# Side-chain substitutions in a nanobody directed at ribosomal protein L23a

A binder for this site on 60S ribosomal protein L23a must cover a largely nonpolar helical surface while accommodating the charged and polar groups around it. Burying hydrocarbon is favorable, but stripping water from a polar group is costly unless a new partner replaces it. All structures and binding effects described here are computed, and none is measured.

Target sequence: MKKKEDNNTLVFIVDVKANKHQIKQAVKKLYDIDVAKVNTLIRPDGEKKAYVRLAPDYDALDVANKIGII

Starting nanobody (VHH): QVQLVESGGGLVQAGGSLRLSCAASGRTSEIEATGWFRQAPGKEREIVGAIHWEVGIIYYADSVRGRVTISRDYAQNTVYLQMNSLKPEDTAVYYCAAAGRGKGGPISRLSTYTYWGQGTQVTVSS

The two are predicted to dock like this:
């Protein structure tokens, strides 16, 4: 289970102009969950990905199933 | 200040697909999120899904998970609801709604949404 920390993270495609604070606020409001940290990466194809780590009392796999992204 | 117009509703056979459009006009810079809702006869209006305009992330309700896709055309201020594998129970009036900046609240709550379209009928026959 060494990858549970890596798996407590949801991945979203976001608008390239969205910053970490906007993404954190949007995810919290949109899914009614607590967010611990947001990191972003812009892919070579121009898509921006957001890596949203959830607070410890949320499980990313459970949340992903509940909101329908897996 | 913000006007929403749905289109694309109609009659479709079970198993079919339909794409709804929600065109926004007016002070569209006030829009924080667009939600799709539906109301079947004798039932309460329920959320189908929503998209956050600024960041572009999307929520889907459990009842439609895996069968719908929301997308946005930024150039035309239009949000789409693509519905696949339609069932007779998807028959309803579908509404587009928008939440304005500063109108915080859960996206599943009807009171979060300030602007509403007139609705478009979707009828799924067997």
């Amino acid at each position: 289970m060494k990858k549970k920390e890596d798996n407590n993270t949801l991945v979203f495609i976001v608008d390239v102009k969205a910053n970490k604070h906007q993404i954190k606020q949007a995810v919290k409001k949109l899914y009614d969950i607590d967010v611990a940290k947001v990191n972003t990466l812009i892919r070579p194809d121009g898509e921006k990905k957001a890596y949203v780590r959830l607070a410890p009392d949320y499980d990313a796999l459970d949340v992903a199933n509940k909101i329908g992204i897996i | 200040q913000v006007q929403l117009v749905e289109s694309g509703g109609g009659l479709v056979q079970a198993g079919g697909s339909l794409r709804l459009s929600c065109a926004a006009s007016g002070r569209t810079s006030e829009i924080e999120a667009t939600g799709w809702f539906r109301q079947a006869p004798g039932k309460e209006r329920e959320i189908v899904g929503a998209i956050h305009w600024e960041v572009g992330i999307i929520y889907y309700a459990d009842s439609v998970r895996g069968r719908v896709t929301i997308s946005r055309d930024y150039a035309q201020n239009t949000v789409y609801l693509q519905m696949n594998s339609l069932k007779p129970e998807d028959t309803a009036v579908y509404y587009c709604a928008a939440a304005g900046r500063g109108k915080g609240g859960p996206i599943s709550r009807l009171s979060t949404y300030t602007y509403w379209g007139q609705g478009t009928q979707v009828t799924v026959s067997s």

Residues are numbered sequentially along each chain, without an antibody numbering scheme. Target residues are labelled as such, and all others belong to the binder. Each candidate is built from and compared with the working design, the best found up to that point.

## 1. V55I and I58W

Here V55I and I58W are examined. In CDR2, V55 lies against target A18, Q22, I23 and A26 and shares a backbone hydrogen bond with target D15, while I58 has no stable contact. Predicted binding is diminished. The candidate has no reliable pose, so crowding by the larger side chains is only a possibility.

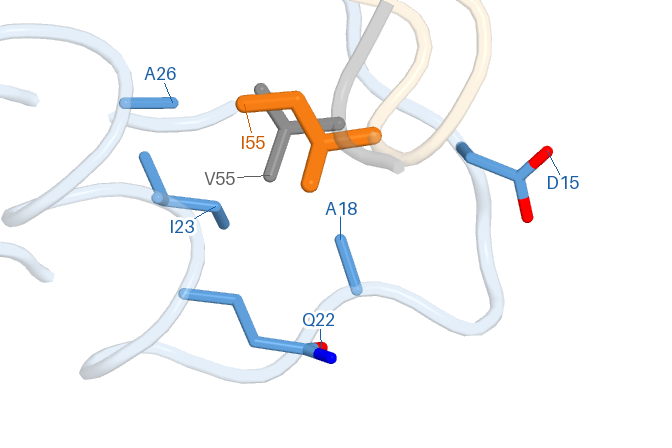
V55I beside target D15, A18, Q22, I23 and A26, with the old side chain gray, the new one orange and the target blue. The close-ups each come from a single predicted structure, whose polar contacts are dashed; the text counts only contacts that most of the models share.

## 2. E32L and I57T

E32 in CDR1 forms a salt bridge with target K29, and I57 in CDR2 rests on target F12. With E32L and I57T in place, the binder is predicted to hold the target more loosely. Its placement is uncertain, but loss of the charge pair or of nonpolar surface could be responsible.

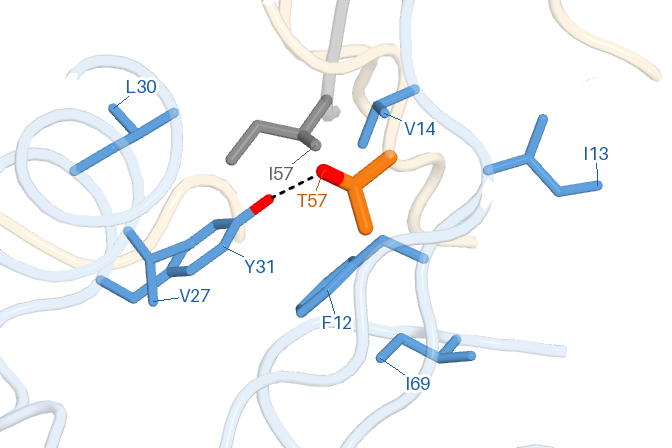
I57T with target F12, V14, V27, L30 and Y31.

## 3. I58T and G100D

I58T and G100D replace residues in CDR2 and CDR3 that lack steady target contacts. If they go ahead, the working design is predicted to be outperformed by a wide margin. The backbone of T58 now hydrogen-bonds to target Y31, V55 reaches target V14, and Y59 meets target I67. D100 makes no lasting contact. Threonine may help CDR2 settle against the target, although neither mutation is tested alone. Both are carried forward.

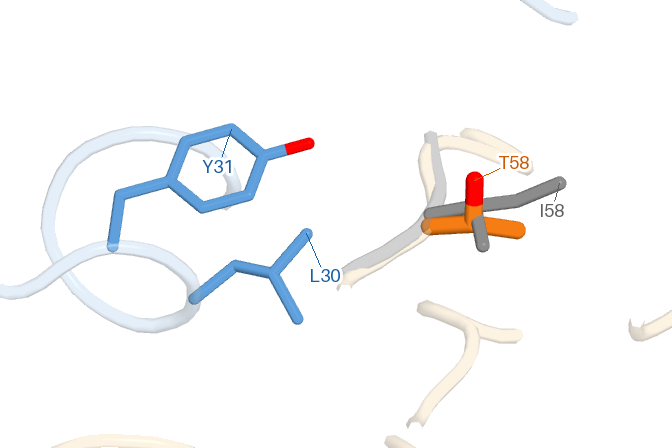
I58T near target L30 and Y31.

## 4. E54L and T58L

This candidate introduces E54L, where the glutamate grazes target D15 and Q22, and T58L, at the residue bonded to target Y31. Predicted binding falls sharply, and no dependable pose emerges. Leucine may be poorly suited to one or both of these polar surroundings.

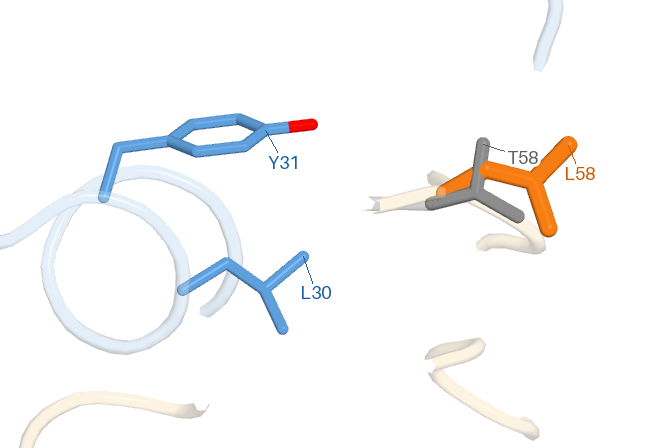
T58L near target L30 and Y31.

## 5. Y59I and G104P

Y59 rests against target I67, and G104 in CDR3 brushes target K29. Once Y59I and G104P are made, modelled binding is looser. The pose shifts, leaving I59 only marginally in touch with target Y31, I67 and I69, while P104 still brushes target K29. E32 loses its salt bridge, and I57 leaves target A26 and V27. The smaller side chain at 59 or the stiffer loop could underlie the movement.

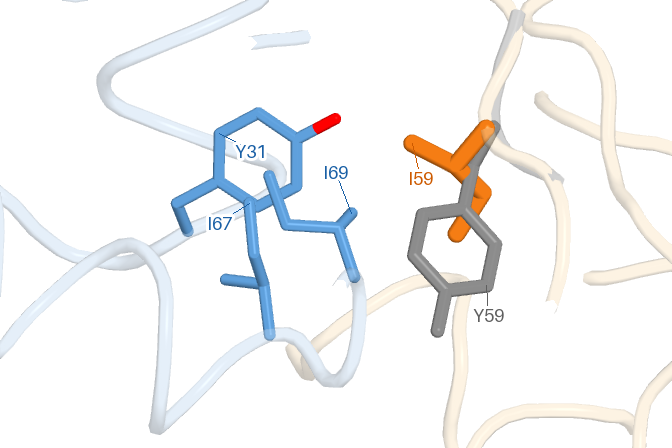
Y59I with target Y31, I67 and I69, the old binder superimposed on the new pose.

## 6. V55T and P106R

V55T alters the residue lying against target V14, Q22, I23 and A26, and P106R replaces a CDR3 proline resting on target D32. The candidate is predicted to outperform the working design. R106 forms a salt bridge with target D32, a plausible source of the gain. T55, similar in shape to valine, keeps the backbone bond to target D15 and fits against target A18, Q22, I23 and A26. Framework R65 gains a hydrogen bond to the backbone of target I67, and I57 trades target A26, V27 and Y31 for V14. Both mutations are retained.

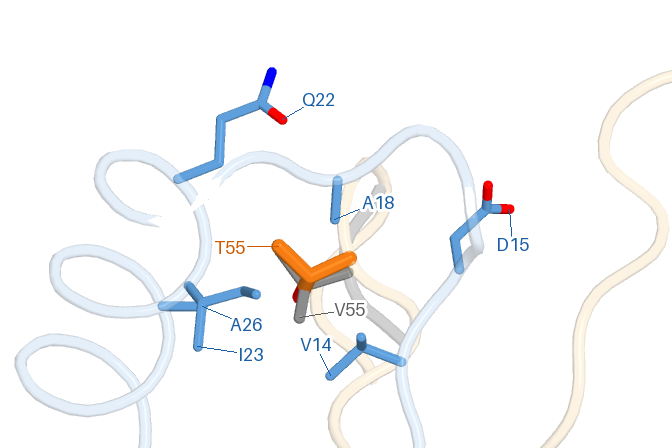
V55T among target V14, D15, A18, Q22, I23 and A26.

## 7. Y59F and R106D

Here Y59F and R106D are examined. Y59 now lies on target L30 and Y31, and R106 pairs with target D32. Predicted binding is greatly diminished. F59 contacts target I67 instead, and D106 only skims target L30. K103 loses a backbone hydrogen bond to target K29, R65 switches from the backbone of target I67 to that of I70, and Y74 bonds to target D15. Replacing an attractive charge with a repulsive one probably hurts, though the missing tyrosine hydroxyl may also matter.

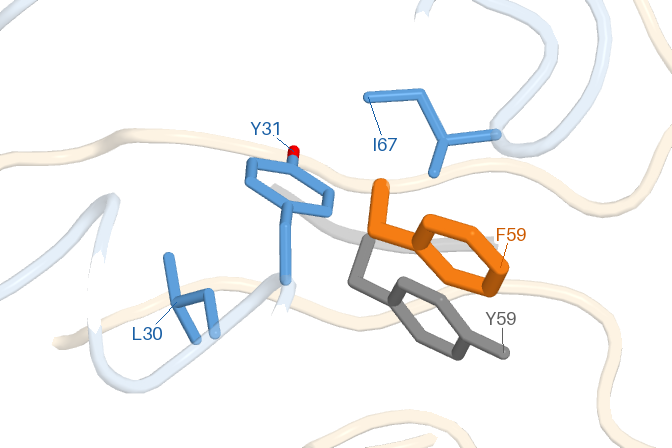
Y59F with target L30, Y31 and I67.

## 8. E32L and T58V

E32 touches target K29 only lightly at this stage, and T58 bonds to target Y31. With E32L and T58V, the binder is expected to bind far more loosely, and its pose is unresolved. Valine nearly matches threonine in shape, which hints at a role for the hydroxyl, but E32L also appeared in the weaker candidate 2.

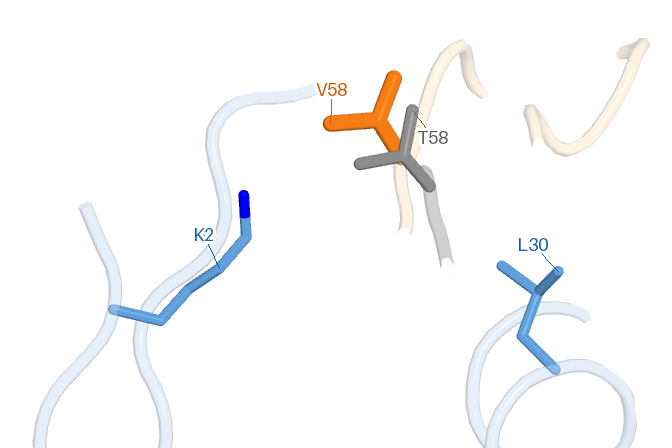
T58V with target K2 and L30.

## 9. Y59T and R106I

Y59T removes the ring lying on target L30 and Y31, and R106I removes the charge facing target D32. The working design is predicted to remain much the better binder. In a shifted pose, T59 just reaches target I67 and G68, and I106 grazes target L30. R65 leaves target G68, R72 loses a salt bridge to target D15, and K103 loses its bond to target K29. Both replacements seem unable to supply the original contacts.

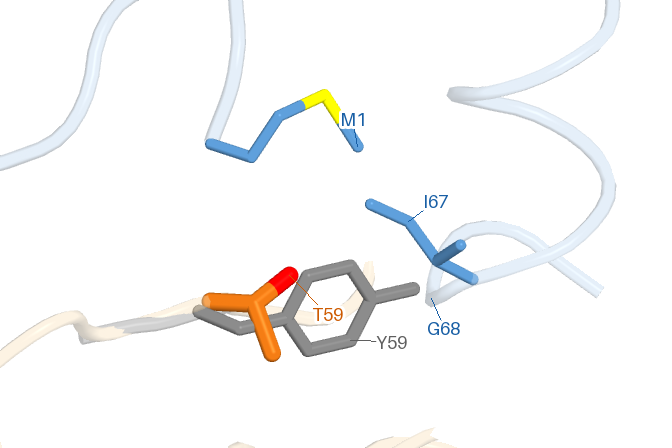
Y59T with target M1, I67 and G68, the old binder superimposed on the new pose.

## 10. K103P and G105Y

K103P and G105Y alter CDR3 beside target K29, which K103 bonds through its backbone and G105 brushes. Computed binding is strongly diminished. P103 has no stable contact, although Y105 lies against target K29 and the backbone of G102 bonds to it. These new contacts evidently do not compensate, perhaps because proline or the loss of glycine restricts the loop.

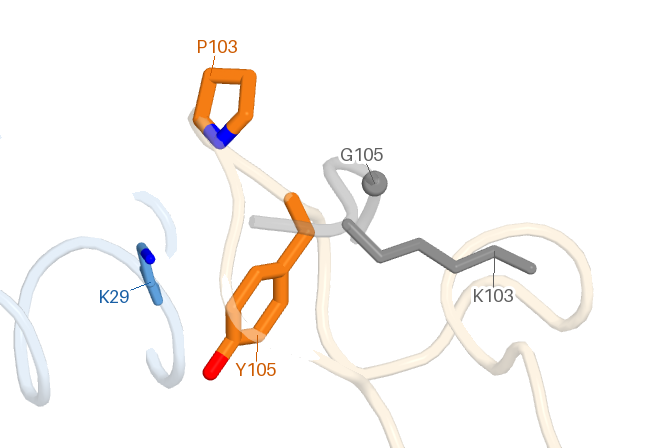
G105Y and K103P near target K29.

## 11. I107L and S108T

I107 rests on target K29 and L30, while S108 has no steady partner. Once I107L and S108T are introduced, the binder is predicted to bind more tightly. L107 keeps those contacts and adds a backbone-to-backbone hydrogen bond with target K29, while T108 skims the same residues. E54 settles against target Q22, R106 lies closer along target D32, and Y74 bonds to target D15. H52 leaves target L30, and K103 loses its bond to target K29. Leucine branches farther from the main chain, which may allow a closer backbone approach. Both mutations are carried forward.

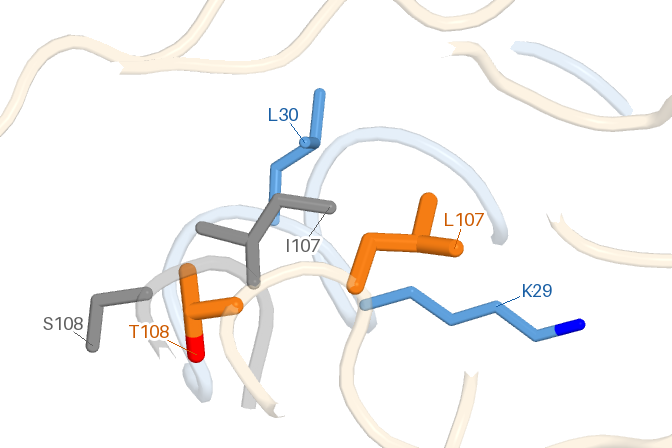
I107L and S108T with target K29 and L30.

## 12. R106K and L107I

R106K changes the cation paired with target D32, and L107I restores isoleucine against target K29 and L30. The working design is expected to stay the better binder. K106 preserves the salt bridge but fits less closely, and I107 keeps its side-chain contacts without the backbone bond. K103 regains its bond to target K29, while E32 loses its salt bridge and Y74 its hydrogen bond. Charge and nonpolar character alone appear insufficient, which suggests that shape matters too.

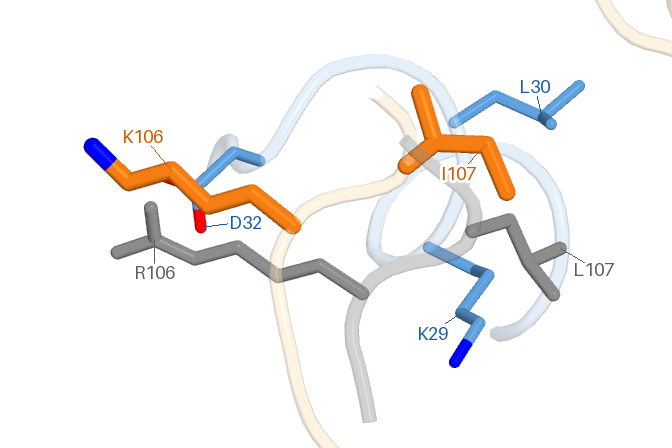
L107I and R106K with target K29, L30 and D32.

## 13. H52I and R106F

Here H52I and R106F are examined, at residues touching target A26 and D32, respectively. Predicted binding is much weaker. I52 contacts target A26 and L30, and F106 lies on target K29 and D32, but the salt bridge from 106 is gone, as is the Y74 bond to target D15. A phenyl ring may cover the carboxylate without satisfying it.

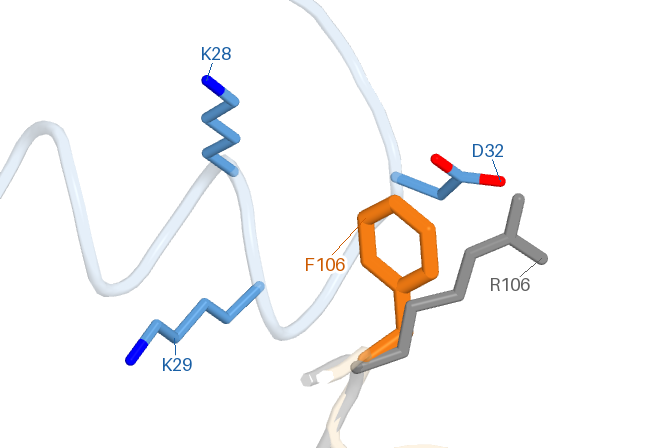
R106F with target K28, K29 and D32.

## 14. I57F and T58S

I57 nestles among target F12, V14, I23 and L30, and T58 bonds to target Y31. With I57F and T58S, modelled binding loosens. F57 exchanges target L30 for A26 and V27, and S58 retains the backbone bond. Y59 leaves target L30, and Y74 loses target D15. The larger ring may displace its neighbors, or serine may support the loop less well.

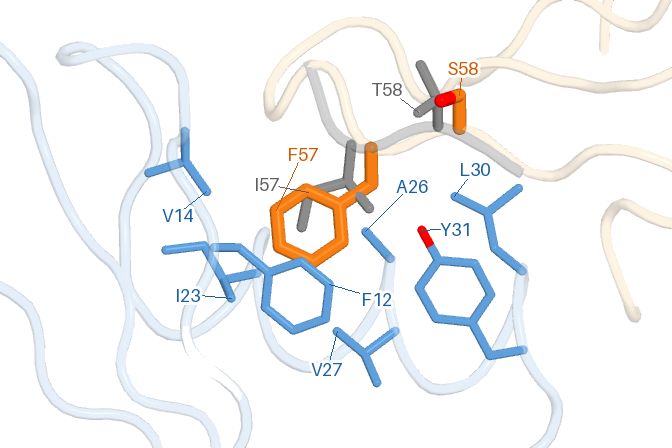
I57F and T58S with target F12, V14, I23, A26, V27, L30 and Y31.

## 15. I57Y and L107V

I57Y enlarges the residue in that same nonpolar patch, and L107V shortens the one against target K29 and L30. The working design is predicted to remain far superior. No trustworthy pose is obtained, so a buried hydroxyl at 57 and reduced reach at 107 are tentative explanations.

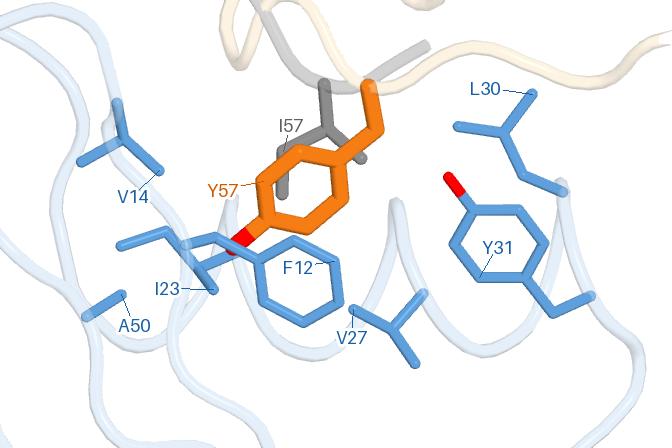
I57Y with target F12, V14, I23, V27, L30, Y31 and A50.

## 16. G104R and G105D

G104R and G105D replace glycines that brush target K29. Predicted binding is essentially unaffected, and the working design is kept. Both new residues remain peripheral, which may explain the tolerance. K103 regains its bond to target K29, while R65 loses its bond to target I67.

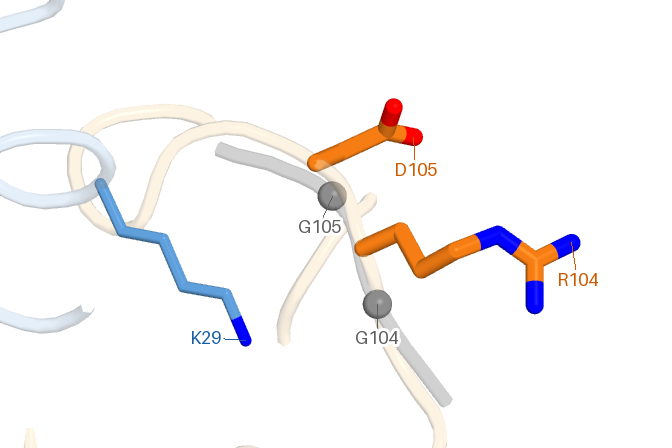
G104R and G105D near target K29.

## 17. H52F and T55S

H52 touches target A26, and T55 fits against target A18, Q22, I23 and A26. Once H52F and T55S are made, the binder is predicted to bind far more loosely. F52 spreads across target A26, K29 and L30. S55 keeps the backbone bond to target D15 but loses the close side-chain contacts, and Y74 no longer bonds to target D15. The missing methyl group may leave a gap, although histidine may also be preferable at 52.

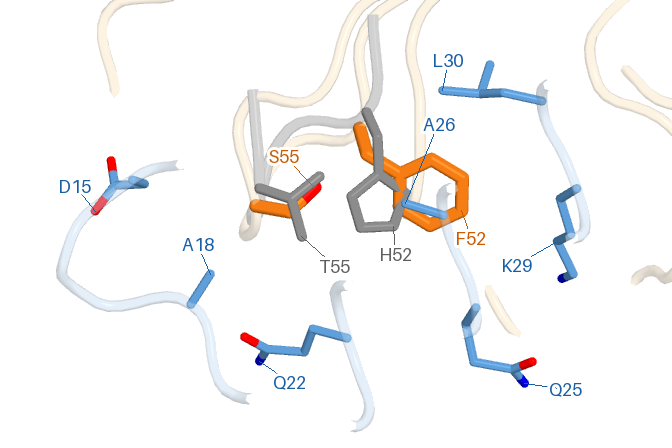
T55S and H52F with target D15, A18, Q22, A26, K29 and L30.

## The resulting design

Candidate 11 is the best overall, carrying V55T, I58T, G100D, P106R, I107L and S108T. It is predicted to bind far better than the starting nanobody, and its interface is modelled with confidence.

Final sequence: QVQLVESGGGLVQAGGSLRLSCAASGRTSEIEATGWFRQAPGKEREIVGAIHWETGITYYADSVRGRVTISRDYAQNTVYLQMNSLKPEDTAVYYCAAADRGKGGRLTRLSTYTYWGQGTQVTVSS

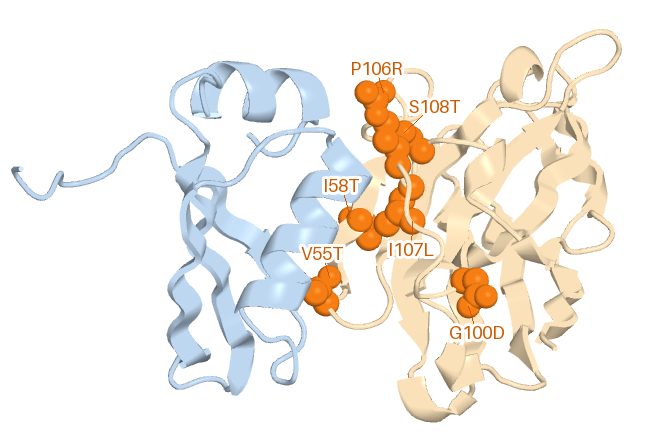
The final complex, with the target pale blue, the binder pale orange and side chains that differ from the start as orange spheres.

## What the predictions favor

Because mutations come in pairs, individual preferences are inferred. In CDR2, the predictions favor a compact, branched residue at 55, with threonine fitting against target A18, Q22, I23 and A26 while its backbone bonds to target D15. Isoleucine at 57 suits the patch formed by target F12, V14, I23 and L30. Threonine at 58 accompanies a backbone bond to target Y31, and tyrosine at 59 covers target L30 and Y31.

In CDR3, the predictions favor arginine at 106 against target D32 and leucine at 107 against target K29 and L30. Supporting contacts join E32 to target K29, H52 to target A26, E54 to target Q22, R65 to target I67 and G68, and Y74 to target D15.

The weaker candidates argue against nonpolar replacements at 32, 52, 54 and 58, aromatic residues at 57, serine at 55, substitution of Y59, loss of positive charge at 106, and proline at 103 or 104. Additional nonpolar contact does not by itself improve predicted binding, which appears to depend on closely fitting side chains with their polar partners preserved.